User: The target is a DUF2564 domain-containing protein from Paenibacillaceae, and the design is a 64-residue minibinder.

Target sequence: MPNKYDSSLQSQNPISQAQNAVKTARNAVSQAMSHPSDQSVEQAEQSLQHAERAVEQAGLSLNQQPVELAEAMLEEQQNRLSSLLNSEQWEQREE

Starting binder: SLRAEFRRALERAYASGDTKRERMNAGARIFARWYRRFGDSDEAFDELFDVYDEYQDEVERMAQ

Where does the binder sit?

Reply: On a mostly helical surface. Binder helix 2 lies against target Q65, P66, L69, M73 and E76, while helix 3 follows target Q19, N20, K23 and R26. All structures and binding outcomes here are computed, not measured. Each mutant is built on the best design so far, the incumbent, and compared with it.

User: Does K20Y improve or worsen binding?

Reply: It improves predicted binding. Lysine at this helix 2 position has no lasting target contact, whereas tyrosine rests against target N63 and hydrogen-bonds to it. A ring with a polar tip plausibly suits that loop amide. K20Y is carried forward.

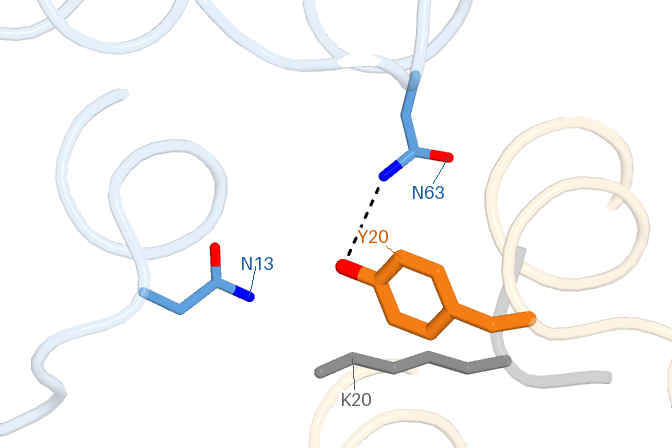
K20Y near target N13 and N63, with the old side chain gray, the new one orange and target residues blue. Each close-up shows one of several predicted models, with close polar atoms joined by dashes; a bond that most other predictions lack is treated as absent in the text.

User: Does A32V+F45R reduce affinity?

Reply: Yes, predicted affinity drops sharply, and the pair is dropped. Binder A32 only grazes target L69, while F45 lies against target R26 and M73. The mutant cannot be placed reliably, so its contacts are unknown and neither edit can be blamed alone.

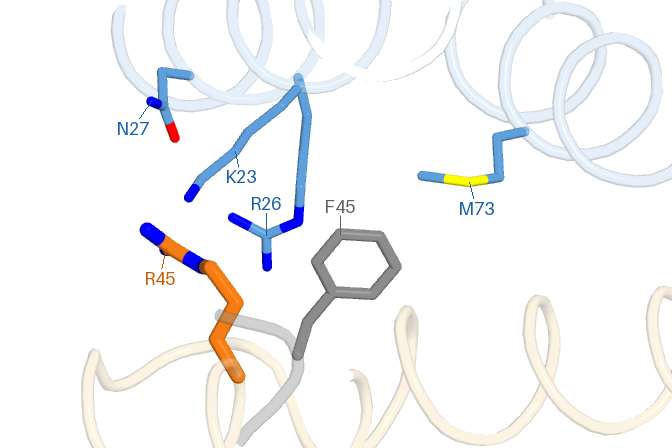
F45R with target K23, R26, N27 and M73.

User: What happens to affinity when S41W is introduced?

Reply: Predicted affinity falls steeply, so serine stays. This binder loop residue just brushes target R26, and with tryptophan no dependable binding arrangement emerges. The loop may not accommodate a bulky ring, but the contacts do not explain the loss.

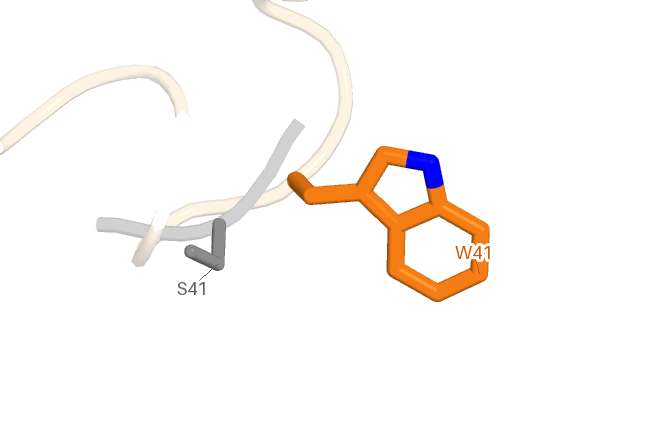
S41W, with no target residue near enough to be drawn.

User: Is R29Y a stronger or weaker binder than the incumbent?

Reply: Much weaker, by prediction. In helix 2, binder R29 leans on target Q65 and hydrogen-bonds to it, while the mutant's placement is uncertain. A rigid ring may be unable to follow arginine's flexible reach to that amide. R29 stays.

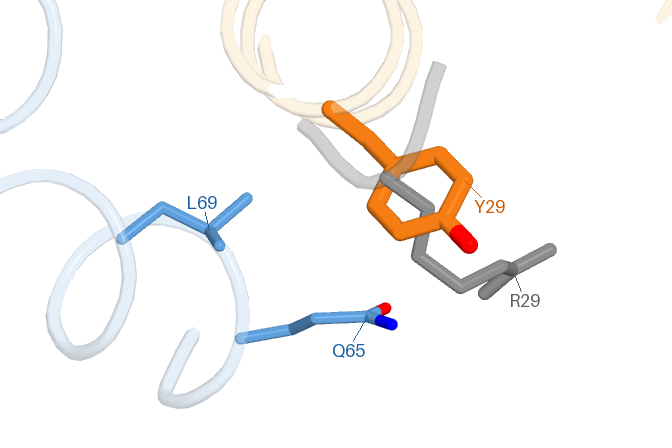
R29Y with target Q65 and L69.

User: Would you expect Y20H+F45S to destabilise the complex?

Reply: Yes, the modelled complex is destabilised, and neither edit is kept. Binder H20 loses tyrosine's hydrogen bond and hardly reaches target N63. Binder S45 gives up phenylalanine's packing on target R26 and M73. Either smaller side chain could be responsible, and a new salt bridge from binder D46 to target R26 apparently cannot compensate.

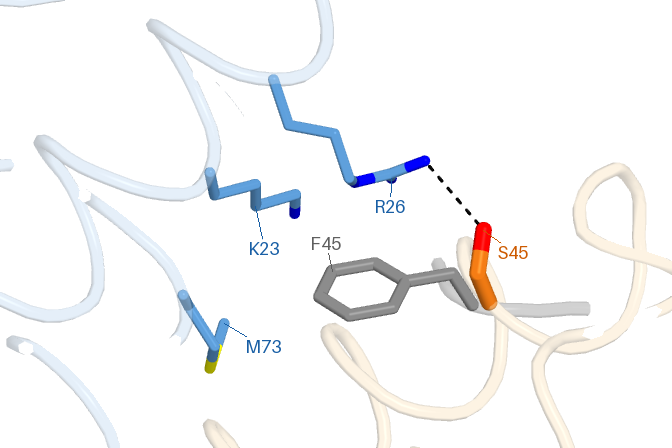
F45S with target K23, R26 and M73.

User: For R21Q+D46E, which way does binding move?

Reply: Neither way in the prediction, so the incumbent stands. Binder R21 rests on target L62, whereas glutamine hydrogen-bonds to that residue's backbone and touches target N63. At binder position 46, the longer glutamate turns a glancing contact with target K23 into a salt bridge. Losses elsewhere, including binder D42's bond to target S30, may cancel these gains.

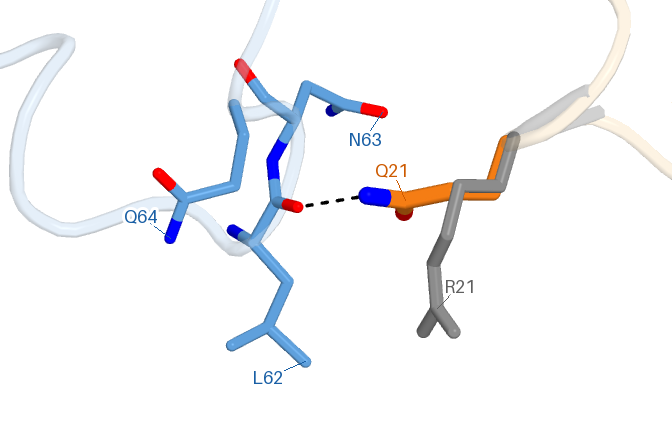
R21Q with target L62, N63 and Q64.

User: Can you tell me whether F49M+D53I improves or worsens binding?

Reply: It greatly improves predicted binding, and both helix 3 edits join the incumbent. Binder M49 keeps phenylalanine's contacts with target Q19 and K23 and trades target N20 for M73. Binder I53 settles against target Q19 and N20, where aspartate only skims N20. Flexible methionine and branched isoleucine may fit this surface more closely, since even polar side chains offer carbon to pack against.

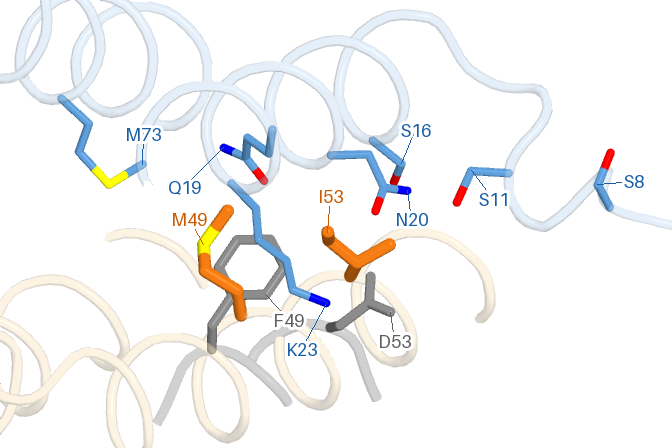
F49M+D53I with target residues including Q19, N20, K23 and M73.

User: Does G39E+D46Q reduce affinity?

Reply: Yes, by a large predicted margin, so both are discarded. Binder E39 retains glycine's backbone hydrogen bond to target R26 but brings negative charge near target E76. Binder Q46 still touches target K23 but loses aspartate's bond to target N27. Repulsion, loop strain without glycine or the lost bond could each contribute.

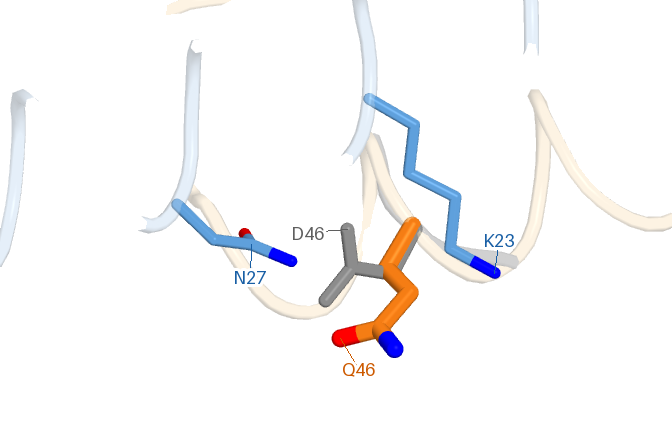
D46Q with target K23 and N27.

User: What happens to affinity with R21S+I53Q?

Reply: Computed affinity holds steady, and the incumbent remains. Binder S21 loses arginine's faint contact with target L62 and N63. Binder Q53 hydrogen-bonds to target Q19 and N20 in place of isoleucine's packing, suggesting that these amides accept either kind of partner.

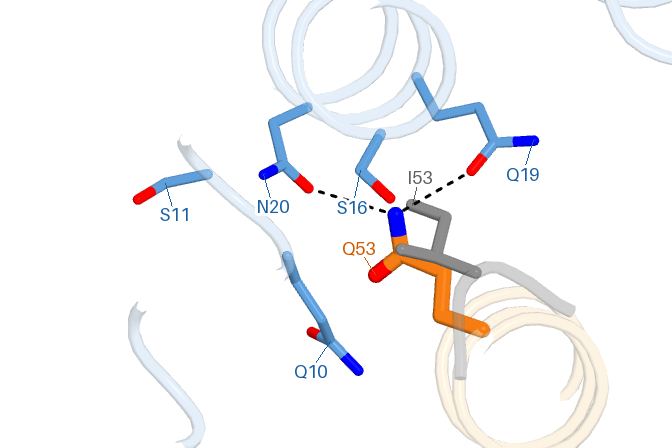
I53Q with target residues including S16, Q19 and N20.

User: Is D40E stronger or weaker than the incumbent?

Reply: Neither; it is predicted to be about on par, and is not adopted. Both versions of this binder loop residue make a backbone hydrogen bond with target R26, so a longer side chain of the same charge probably changes little.

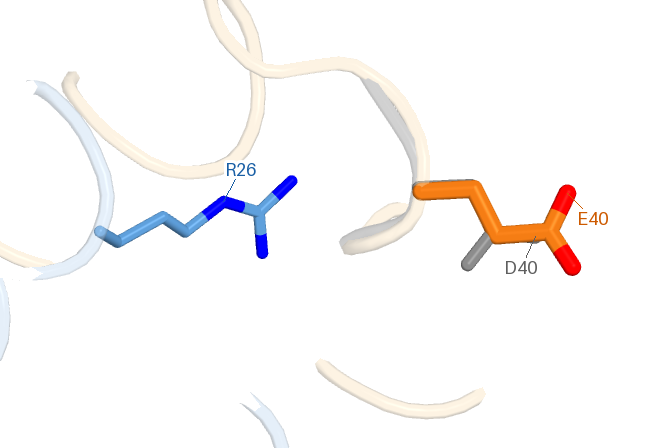
D40E with target R26.

User: Would you expect A28I to destabilise the complex?

Reply: Yes, severe destabilisation is expected. Binder A28 nestles against target Q65 and P66, and the isoleucine mutant finds no convincing position on the target. The helices probably approach too closely here for a larger side chain. Alanine stays.

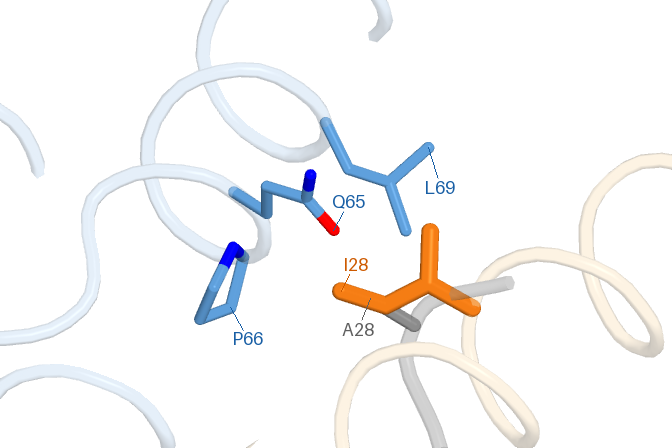
A28I with target Q65, P66 and L69.

User: For F31M+A44L, what is the direction of any change in binding?

Reply: Upward: predicted binding improves, and this mutant becomes the incumbent. Binder M31 keeps phenylalanine's contact with target L69 but loses target M73, and binder position 44 has no persistent target contact before or after. The contacts do not explain the gain. Better packing within the binder is possible, but neither edit can be credited alone.

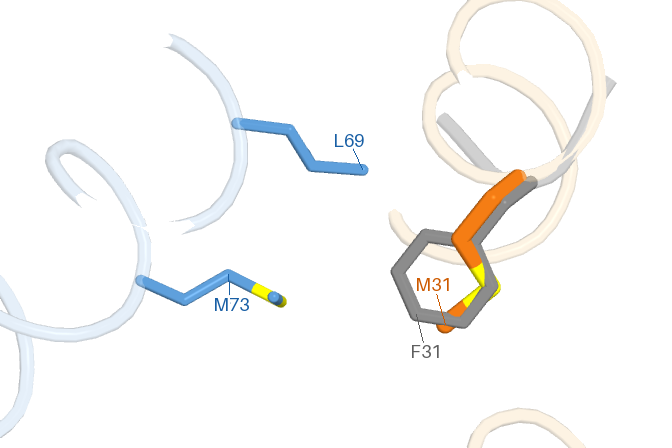
F31M with target L69 and M73.

User: Does D57N improve or worsen binding?

Reply: Neither; it looks neutral in the prediction, so D57 stays. Aspartate and asparagine both hydrogen-bond from helix 3 to target S16, whose hydroxyl seems not to need a charged partner. Binder Q56 loses its own bond to that serine without evident cost.

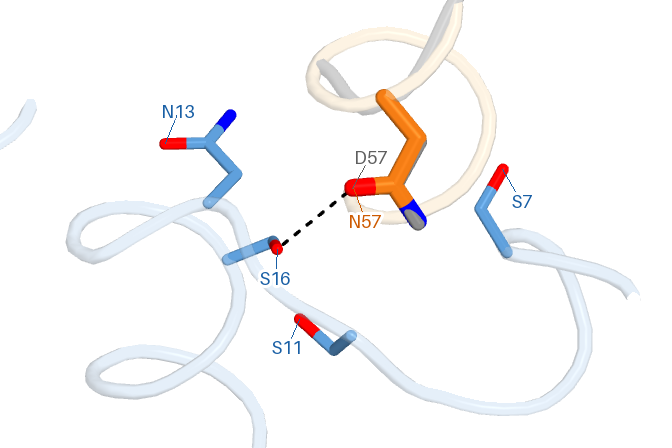
D57N with target S7, S11, N13 and S16.

User: Does A28K reduce affinity?

Reply: Yes, it greatly reduces modelled affinity and is rejected. In place of alanine's snug contact with target Q65 and P66, lysine bonds to the target Q65 backbone, forms a salt bridge with target E68 and touches target L69. However, binder R29 loses its bond to target Q65, and binder N25 no longer bonds to that residue's backbone. As with isoleucine, bulk probably disturbs a close fit.

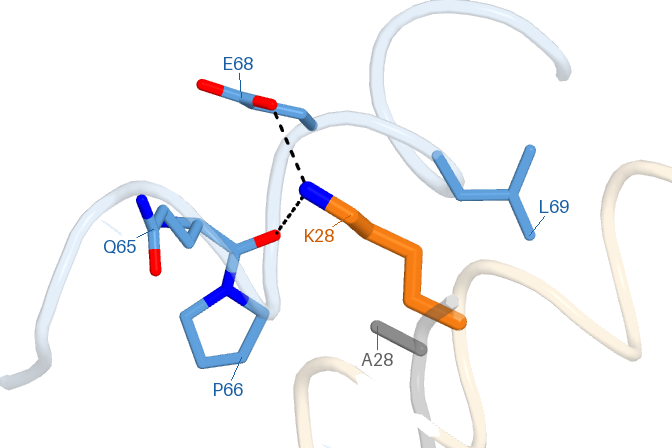
A28K with target Q65, P66, E68 and L69.

User: What happens to affinity when N25M is introduced?

Reply: Predicted affinity falls, so asparagine is retained. Methionine still lies against target Q65 but lacks the hydrogen bond that binder N25 makes to its backbone. This part of helix 2 appears to need a polar group as well as packing.

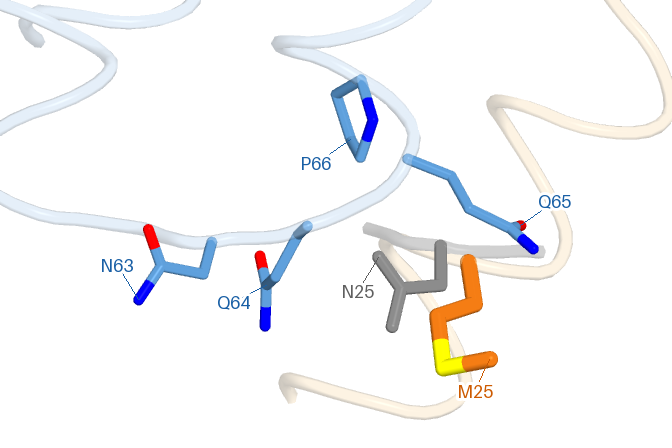
N25M with target N63, Q64, Q65 and P66.

User: Is R21M a stronger or weaker binder than the incumbent?

Reply: About level, as modelled, and the incumbent stands. Methionine keeps arginine's contact with target L62 and adds target N63. Together with the neutral mutants containing glutamine or serine here, this suggests that binder position 21 is permissive.

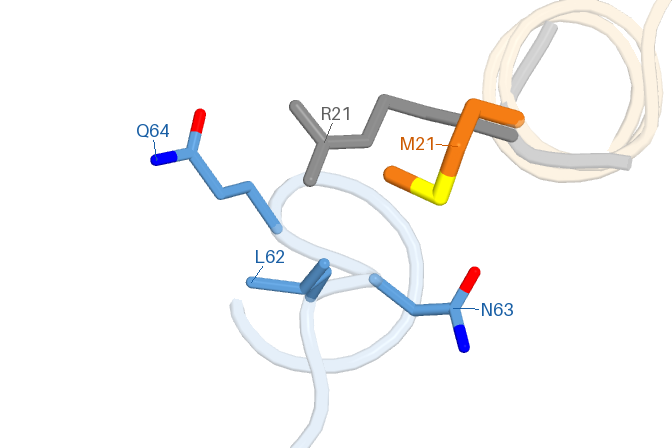
R21M with target L62, N63 and Q64.

User: Would you expect Y35W+D57L to destabilise the complex?

Reply: No, stability is expected to stay about the same, and the pair is set aside. Binder W35 loses tyrosine's hydrogen bond to target E76, keeps target M73 and reaches target L69 and A72. Binder L57 replaces aspartate's bond to target S16 with packing on that serine and target N13. Added nonpolar contact may balance the lost bonds.

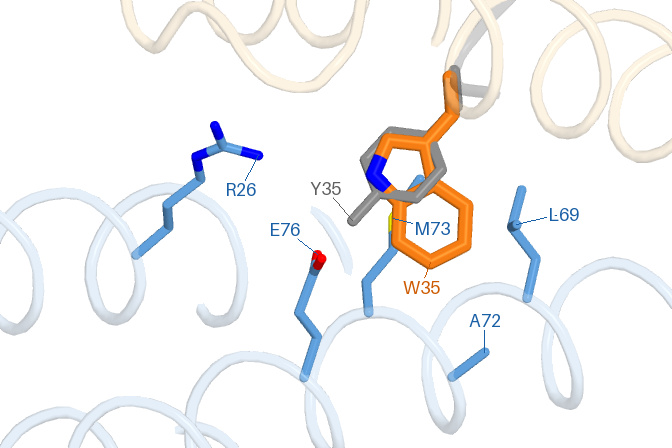
Y35W with target R26, L69, A72, M73 and E76.

User: For Y35D+F45S, which way does binding move?

Reply: No clear change is predicted, so neither is kept. Binder D35 still touches target M73 but puts like charge beside target E76, where tyrosine makes a hydrogen bond. Binder S45 loses phenylalanine's contacts with target K23 and M73 but hydrogen-bonds to target R26. A new salt bridge from binder D46 to target K23 and extra packing by binder M31 and A32 may compensate.

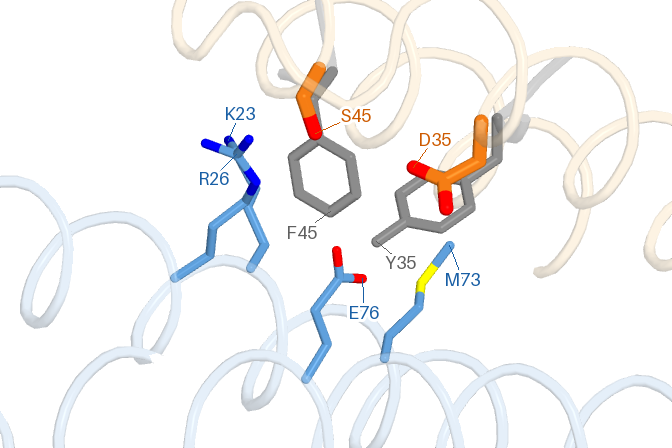
Y35D+F45S with target K23, R26, M73 and E76.

User: Can you tell me whether M49F improves or worsens binding?

Reply: It greatly worsens predicted binding, so methionine stays. Phenylalanine keeps target Q19 and K23 but misses target M73, and binder I53 loses its packing on target Q19. This reversal isolates binder position 49, suggesting that a flexible chain fits between the target helices better than a rigid ring.

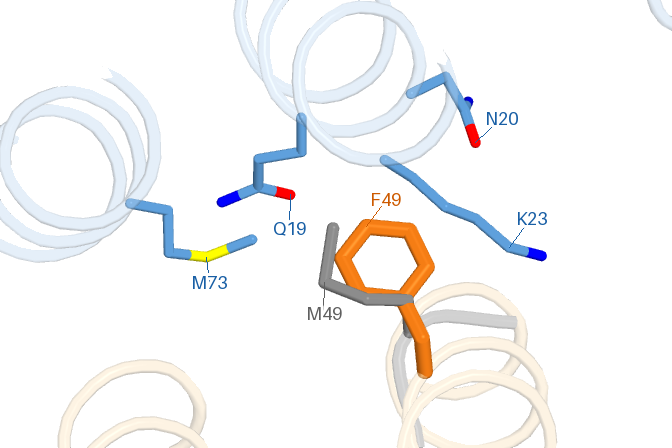
M49F with target Q19, N20, K23 and M73.

User: Which design is best overall?

Reply: The one carrying K20Y+F31M+A44L+F49M+D53I. It is predicted to bind far better than the start, with a confidently modelled interface.

Final binder: SLRAEFRRALERAYASGDTYRERMNAGARIMARWYRRFGDSDELFDELMDVYIEYQDEVERMAQ

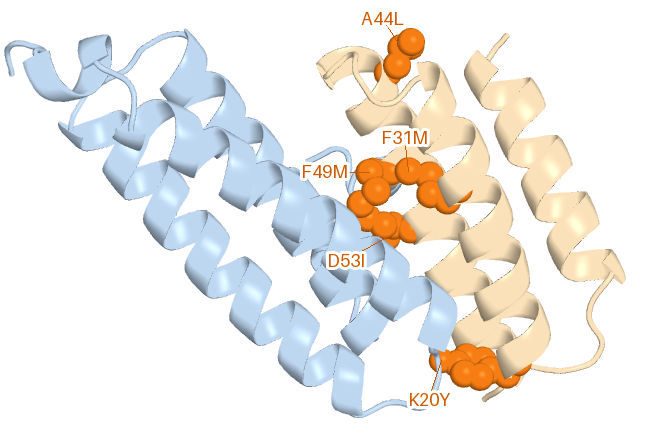
The whole final complex, with the target pale blue, the binder pale orange and side chains that differ from the start as orange spheres.

User: What does this target want from a binder?

Reply: On binder helix 2, the predictions favor tyrosine at 20 against target N63, a small alanine at 28 against target Q65 and P66, and hydrogen-bonding asparagine at 25 and arginine at 29 for target Q65. Binder M31 and helix 3's L44 are supported only as a pair.

On helix 3, they favor flexible methionine at 49, spanning target Q19, K23 and M73, with isoleucine or perhaps glutamine at 53 beside target Q19 and N20. Binder D42 and D50 pair with target R26 and K23, though neither acid is tested by an edit. Binder positions 21, 35, 40 and 57 tolerate the alternatives tried, some only within paired edits. Binder F45 is the safer choice, although one mutant with serine there breaks even.

The predictions argue against bulk at binder position 28, aromatic rings at 29, 41 or 49, and losing the polar group at 25. They also disfavor A32V+F45R, Y20H+F45S and G39E+D46Q, where the responsible edit remains unresolved.